Changing a minibinder against a bacterial Fe-S metabolism associated domain-containing protein

The target, a bacterial Fe-S metabolism associated domain-containing protein: MELRPTPTDFLSRHHSSSAPLAQLVNQVQQAPNWQEKYRALMLGGKALAPLSPEWQTEDARVRGCESAAWLYHHGEQGKHYFIAGSEARIVTGLIALLLGACSGKTSDELAAFDAAAYFSALGLEGQLSPSRTNGVYALANRIKELSREDTP

The starting binder, 90 residues long: SPYGTPAEWLEELMRNLKKLLKLGLSPEDAIEAMREVSITGVHKNKKALEKGGLSEEEREKAEAEVKKYKFHLRVLKVLKKIVEAAKAAQ

Predicted starting complex, target first:
């Protein structure tokens, strides 16, 4: 028996986190120096509801992320919703930035999403180690893959 | 050295950690943030040295930055153990 988030879990978390995620994205974009960008990243996971331990399953693990990270997807009424988390604080912050751009979007919007351009516009290009860079792109690719599998 | 001594590199690291703590990060999070910055610093400078096209001055600076960030990583490893010990004493 495999436990996963219900459709209600996805929708309620999207609604409760939408404003905090938008605020986080703005804080990172507007940070005047690298210290404030890293502060926003390290604290950014607070914009996400905690990932319940029972949802931290092997089936939800994102391949290509050195730190453990989990991603769930739900498609409803032409839009895509996600629940995700990580054992690493900075990765959870990067997930929060990704969900700020990707949660509640249509298949076409997600197909057009360019993670590299997004992180460059946030001023994070060249500010992350290779491990974190590889992990965030694995997460972004997984988001896009899941949105394609669930399109009508 | 025109690119700094270990004492000056230590002062820079401690100054940056202090700024992160003043911004509200826990000691653990400040150390992790500086670890990420340092790893990134090593990677970027090694990549620049590998790519080529640097003047002699640019090459020397990049080599010194690699040494500095590697020194920072060693200090951060020690600081992490100190913070863990302090938490265990609470």
């Amino acid at each position: 028996m495999e436990l996963r988030p219900t459709p209600t879990d996805f929708l309620s978390r999207h609604h409760s986190s939408s404003a905090p995620l938008a605020q986080l994205v703005n804080q990172v974009q507007q940070a005047p120096n690298w210290q404030e960008k890293y502060r926003a990243l390290m604290l950014g996971g607070k914009a996400l509801a905690p990932l319940s331990p029972e949802w931290q399953t092997e089936d939800a693990r994102v391949r290509g992320c050195e730190s453990a990270a989990w991603l769930y997807h739900h498609g409803e009424q032409g839009k895509h919703y996600f629940i995700a988390g990580s054992e690493a604080r900075i990765v959870t912050g990067l997930i929060a930035l990704l969900l700020g751009a990707c949660s509640g979007k249509t298949s076409d919007e997600l197909a057009a999403f360019d993670a590299a351009a997004y992180f460059s516009a946030l001023g994070l290009e060249g500010q992350l180690s290779p491990s974190r860079t590889n992990g965030v792109y694995a997460l972004a690719n997984r988001i896009k893959e899941l949105s394609r599998e669930d399109t009508p | 050295s025109p690119y700094g001594t270990p004492a000056e590199w230590l002062e820079e690291l401690m100054r940056n950690l202090k700024k992160l703590l003043k911004l509200g990060l826990s000691p653990e999070d400040a150390i992790e943030a500086m670890r990420e910055v340092s790893i990134t610093g090593v990677h970027k400078n090694k990549k620049a040295l590998e790519k080529g096209g640097l003047s002699e001055e640019e090459r020397e600076k990049a080599e010194a930055e690699v040494k500095k960030y590697k020194f920072h990583l060693r200090v951060l490893k020690v600081l992490k153990k100190i913070v863990e010990a302090a938490k265990a004493a609470q």

All structures and binding outcomes here came from computer modelling, and none was measured.

The first trial paired N16F with L20M in the binder's first helix. Asn16 had rested against the target's Trp34, and Leu20 against its Trp34 and Gln35. The pair was flagged as probably binding far more loosely than the parent, here the starting design. Both new side chains kept those partners, although the binder's Glu36 lost touch with the target's Ile90. Extra bulk may have disturbed the fit, but neither change could be blamed individually.

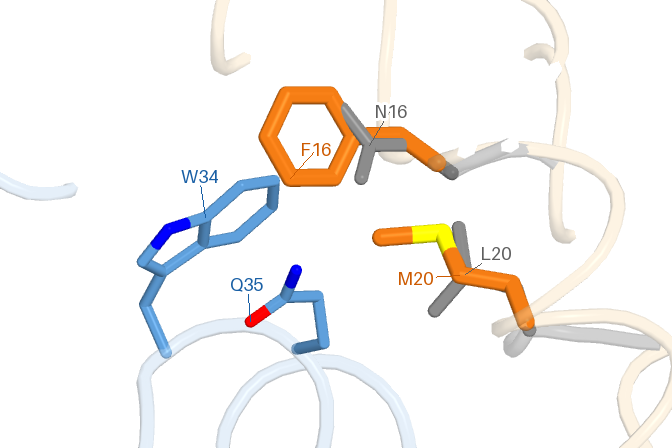
N16F and L20M beside the target's Trp34 and Gln35, with old side chains gray, new ones orange and target residues blue. Each close-up shows one of several predicted models, with close polar atoms joined by dashes; the description keeps to bonds found in a majority of the models.

Trial 2 made E36D in the second helix. The binder's Glu36 had touched the target's Tyr38, Ile90 and Arg132, with a hydrogen bond to Ser129 and a salt bridge to Arg132. Modelled binding fell steeply. Aspartate kept Tyr38 and the salt bridge but no longer reached Ile90 or Ser129. Being one carbon shorter, it suggested that this site needed length as well as negative charge.

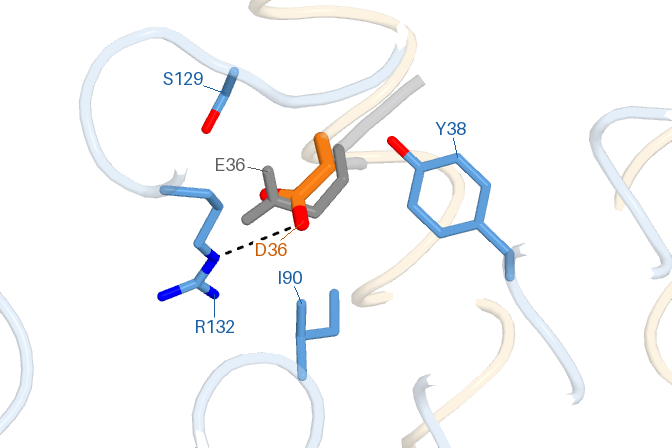
E36D with the target's Tyr38, Ile90, Ser129 and Arg132.

Trial 3 replaced the binder's Asn16, which lay against the target's Trp34, through N16P. The prediction was a large loss. Proline still touched Trp34, so the contacts offered no explanation. Proline cannot donate a backbone hydrogen bond, however, and may have strained the first helix.

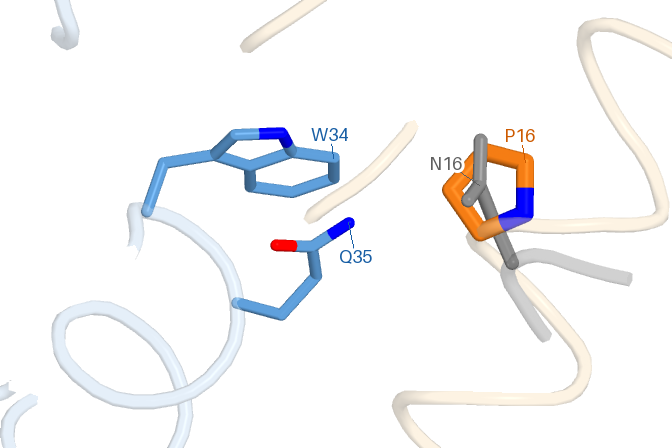
N16P near the target's Trp34 and Gln35.

Trial 4 combined D29S and M34S in the second helix. Asp29 had touched the target's Met42 and formed a salt bridge with its Arg89, while Met34 had leaned on its Trp34. The computed verdict was a large loss. Ser29 retained only Met42, and Ser34 merely grazed Trp34. Losing the charge pair, the nonpolar contact or both could have been responsible.

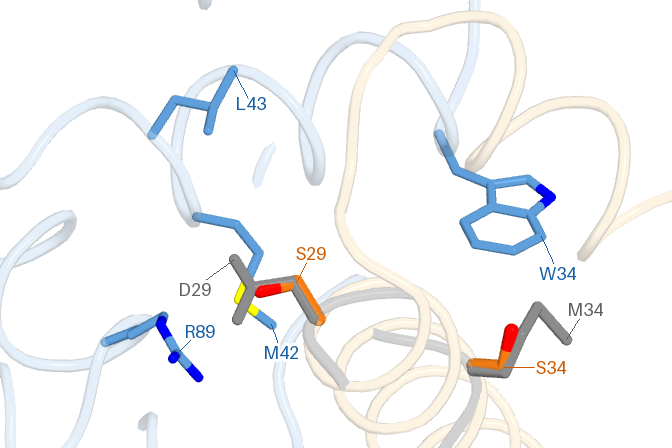
D29S and M34S with the target's Trp34, Met42, Leu43 and Arg89.

Trial 5 made K44N further along the second helix, where Lys44 had only brushed the target's Gly126. The change boosted predicted affinity. Asn44 formed a hydrogen bond to the backbone of Gly126, while the binder's Thr40 gave up its bond to the backbone of the target's Leu128. A short amide probably suited this loop backbone better than a long, flexible lysine. The K44N design became the parent.

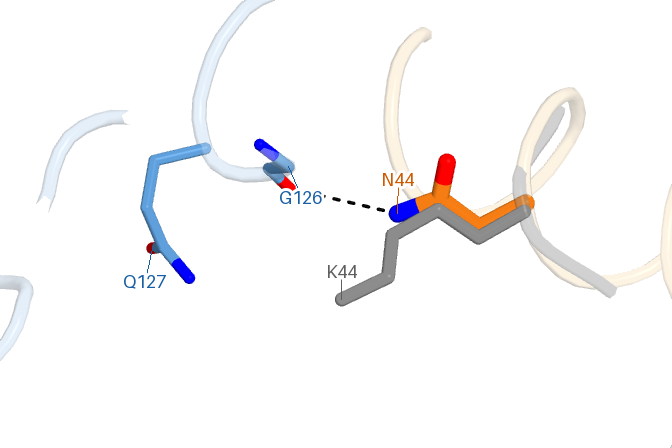
K44N beside the target's Gly126 and Gln127.

Trial 6 combined L25F and V37L. Leu25, in the loop between the binder's first two helices, had nestled against the target's Arg39, Met42 and Leu43, and Val37 against its Trp34 and Tyr38. Predicted binding deteriorated sharply. The model could not place the binder with confidence, leaving no reliable contacts to read. Both changes added bulk, so crowding was one possible cause.

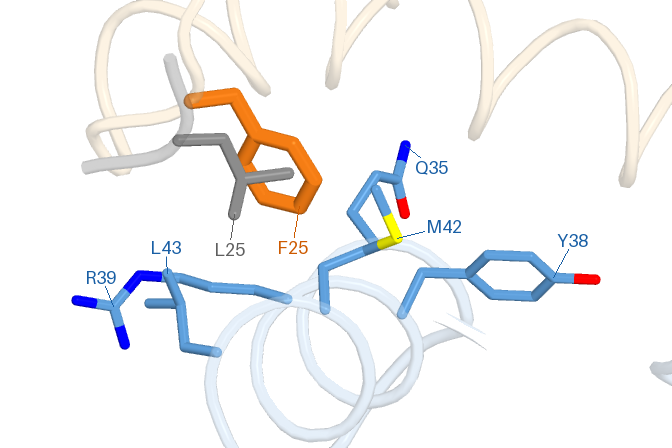
L25F, one of this trial's changes, with the target's Gln35, Tyr38, Arg39, Met42 and Leu43.

Trial 7 made L23D in the first helix. Leu23 had lain across the target's Gln35, Glu36 and Arg39, and its backbone hydrogen-bonded to Arg39. The variant was flagged as probably much looser than the parent. Asp23 formed a salt bridge with Arg39 but left the other two residues, and the binder shifted. Its Asn16 came off the target's Trp34, and its Leu20 slid from Gln35 to Arg39. The new charge pair apparently could not replace leucine's broad nonpolar contact.

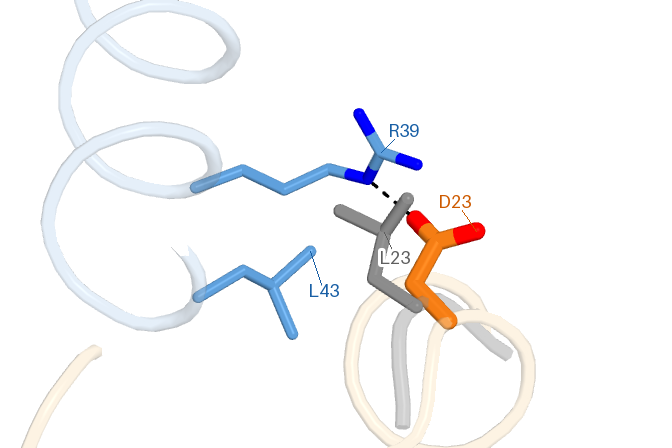
L23D with the target's Arg39 and Leu43, the old binder laid onto the new pose.

Trial 8 made E32Y in the second helix, where Glu32 had touched the target's Met42 and formed a salt bridge with its Arg132. Per the model, binding moved downward. Tyrosine touched Met42, Arg89 and Ile90 and hydrogen-bonded to Arg132, while the binder's Leu25 lost Met42. The ring's wider reach probably did not repay the loss of a negative charge beside these arginines.

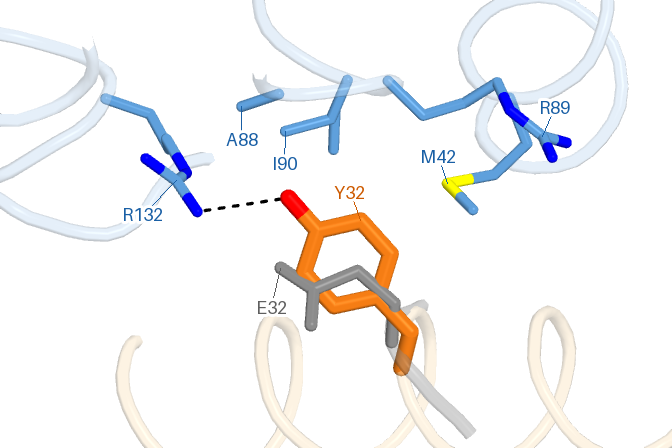
E32Y among the target's Met42, Ala88, Arg89, Ile90 and Arg132.

Trial 9 made L23R, again replacing the leucine that spanned the target's Gln35, Glu36 and Arg39. The model's call was a large loss. Arg23 kept the backbone hydrogen bond and gained a salt bridge to the target's Glu36, but it left Gln35 and brought positive charge close to Arg39. With both charges faring badly, this position seemed to favor a nonpolar side chain, even among polar neighbors.

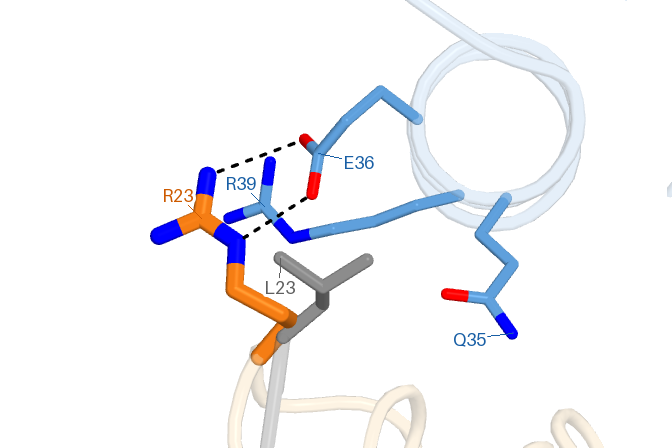
L23R with the target's Gln35, Glu36 and Arg39.

Trial 10 joined L20R to L23D. In the parent, Leu20 touched the target's Gln35, and Leu23 its Gln35, Glu36 and Arg39. The predicted result was much weaker binding. No dependable arrangement of the complex emerged. L23D had already been costly alone, so L20R evidently did not rescue it, though its own effect remained unknown.

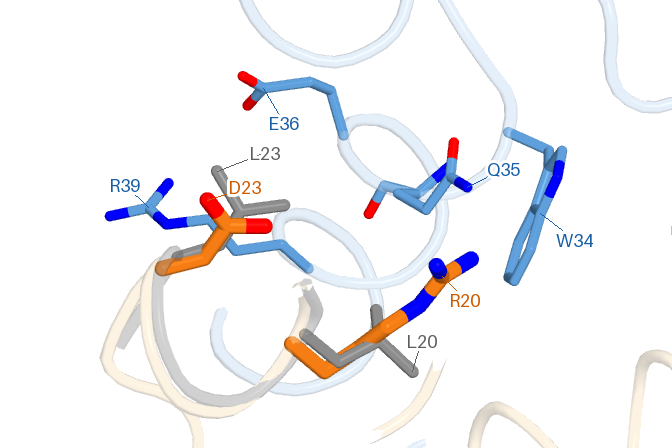
L20R and L23D near the target's Trp34, Gln35, Glu36 and Arg39, the variant laid onto the earlier design's pose.

Trial 11 made T40V in the second helix. Thr40 had sat against the target's Gln127 and Leu128 and hydrogen-bonded to the backbone of Ser129. The change left predicted affinity about the same. Valine, similar in shape but without a hydroxyl, touched all of those residues, and the binder's Glu36 picked up a hydrogen bond to the Ser129 backbone. Shape may have mattered more than the hydroxyl here, or the new bond may have compensated. The parent kept Thr40.

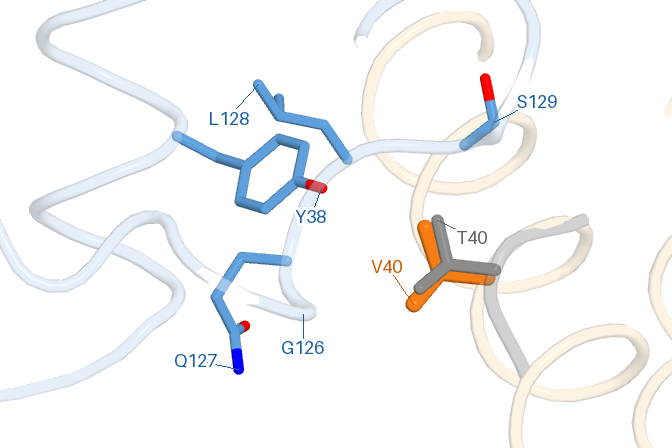
T40V with the target's Tyr38 and its loop from Gly126 to Ser129.

Trial 12 made L23V, replacing the leucine that met the target's Gln35, Glu36 and Arg39. Modelled binding declined. Valine kept the latter two and the backbone hydrogen bond but fell short of Gln35, while the binder's Glu36 gained contact with the target's Ser129. The penalty was smaller than with either charged residue, suggesting that nonpolar character helped and leucine's reach helped further.

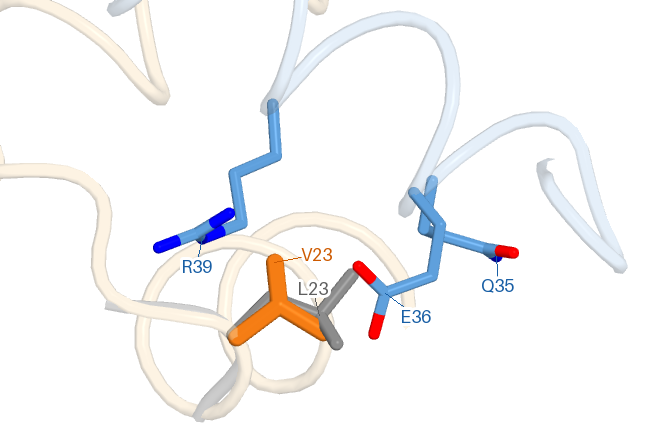
L23V beside the target's Gln35, Glu36 and Arg39.

Trial 13 made D29E. The binder's Asp29 had touched the target's Met42 and paired with its Arg89. The variant was flagged as probably indistinguishable from the parent in binding. Glu29 left Met42 but kept the salt bridge. The binder's Glu32 switched from Arg132 to Arg89, its Glu36 lost the hydrogen bond to Ser129, and its Ala33 gained Met42. Position 29 seemed to accept either acid, and the parent kept aspartate.

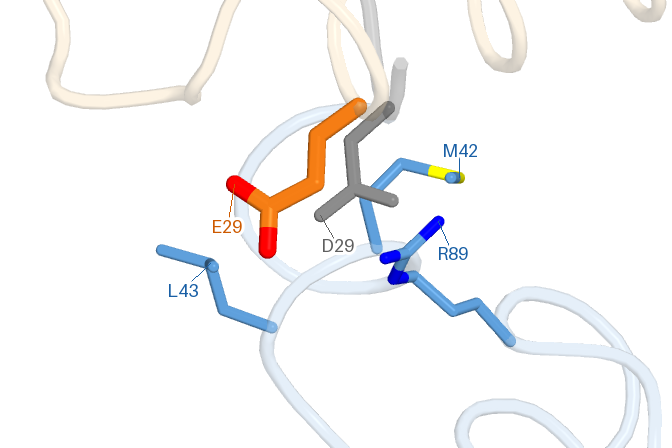
D29E with the target's Met42, Leu43 and Arg89.

Trial 14 made L25F alone, at the loop leucine that touched the target's Arg39, Met42 and Leu43. In the model, binding dropped steeply. Phenylalanine met Tyr38 and Arg39 but left Met42 and Leu43. The binder's Leu23 also lost its packing against Arg39, and its Glu36 lost Ile90. The rigid ring probably did not fit leucine's niche. This change could by itself account for the large loss in trial 6, leaving V37L unjudged.

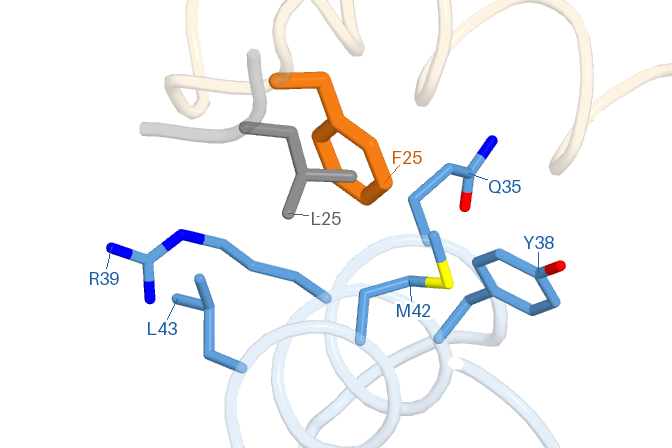
L25F among the target's Gln35, Tyr38, Arg39, Met42 and Leu43.

Trial 15 combined A33V and M34L in the second helix. Ala33 had touched the target's Tyr38, and Met34 its Trp34. The computed call on binding was a gain. Val33 reached Met42 as well as Tyr38, and Leu34 stayed against Trp34. Slightly fuller coverage of this nonpolar patch was a plausible reason, although neither change was tested alone. Both joined K44N in the new parent.

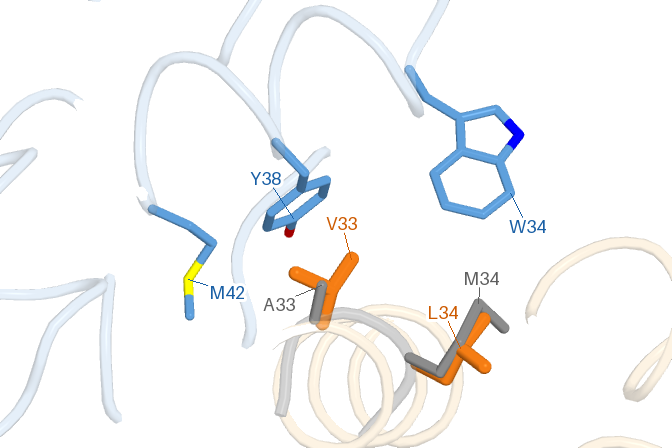
A33V and M34L against the target's Trp34, Tyr38 and Met42.

Trial 16 paired L23S with E36I. Leu23 had spanned the target's Gln35, Glu36 and Arg39. The binder's own Glu36 had touched Tyr38 and Ile90, hydrogen-bonded to the side chain and backbone of Ser129, and formed a salt bridge with Arg132. The model's verdict was a large loss. The binder's placement was too uncertain to interpret. Serine removed nonpolar surface and isoleucine removed a charge, each at an already sensitive position, so either could have contributed.

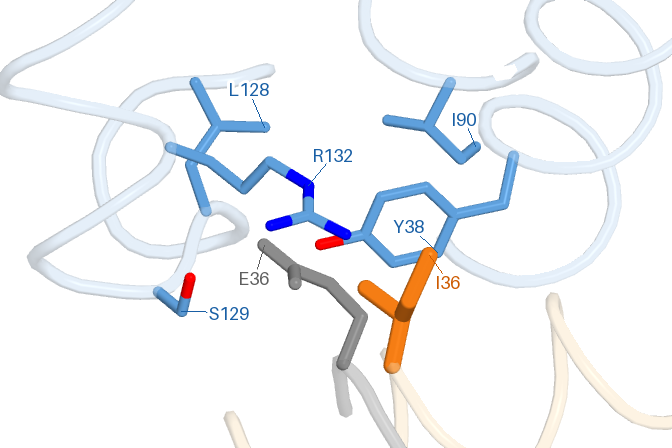
E36I, one of this trial's changes, with the target's Tyr38, Ile90, Leu128, Ser129 and Arg132.

Trial 17 made E36R, replacing the binder glutamate that linked the target's Tyr38, Ile90, Ser129 and Arg132. The change severely compromised predicted affinity. Arginine kept only Ile90 of those partners and hydrogen-bonded to the backbone of Asn134. The binder's Glu32 also lost Met42 and its salt bridge to Arg132, and its Ile39 came off Ser129. Reversing the charge beside Arg132 probably unsettled the surrounding network.

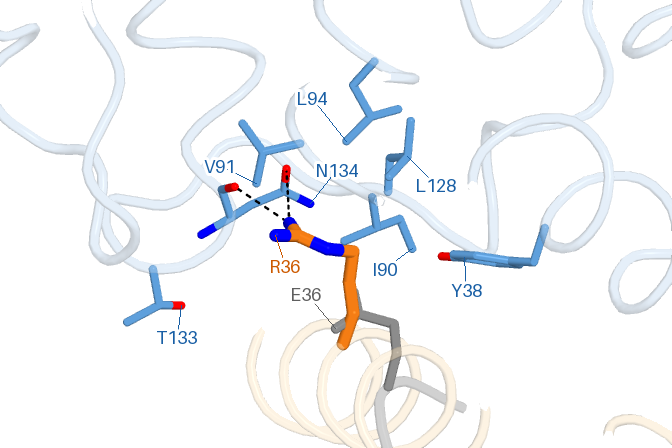
E36R with the target's Tyr38, Ile90, Val91, Leu94, Leu128, Thr133 and Asn134.

The best design overall came from trial 15 and carried A33V, M34L and K44N. It had a confidently modelled interface and was predicted to bind better than the start.

Its sequence: SPYGTPAEWLEELMRNLKKLLKLGLSPEDAIEVLREVSITGVHNNKKALEKGGLSEEEREKAEAEVKKYKFHLRVLKVLKKIVEAAKAAQ

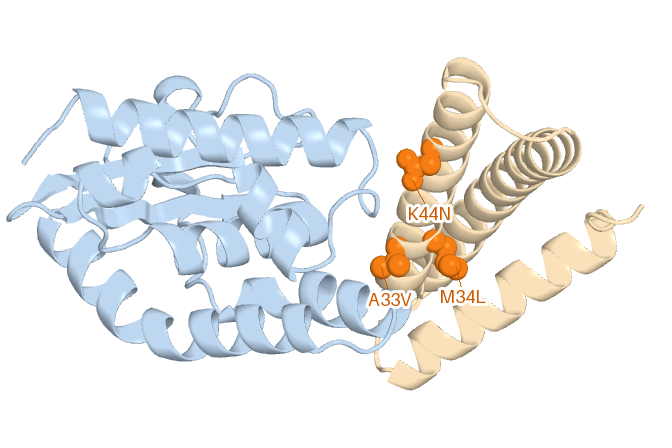
The final complex, with the target pale blue, the binder pale orange and the side chains that differ from the start as orange spheres.

For this target, the predictions favored well-fitted aliphatic side chains along the helix bearing Trp34, Gln35, Tyr38, Arg39, Met42 and Leu43. The binder's Leu23 and Leu25 carried one end of that contact. Val33 and Leu34, favored as a pair, covered the aromatic patch alongside Val37.

Facing the target's Arg89 and Arg132, the predictions favored acids on the binder: aspartate or glutamate at 29, and glutamate at 32 and especially 36, where both length and charge seemed to count. Along the target's loop from Gly126 to Ser129, they accepted threonine or valine at binder position 40 and preferred asparagine to lysine at 44.

The predictions argued against proline at binder position 16, a charged or smaller side chain at 23, an aromatic ring at 25 or 32, and a shorter or positive side chain at 36. They also disfavored stripping positions 29 and 34 to serine together, and new salt bridges gained at the cost of a good nonpolar fit.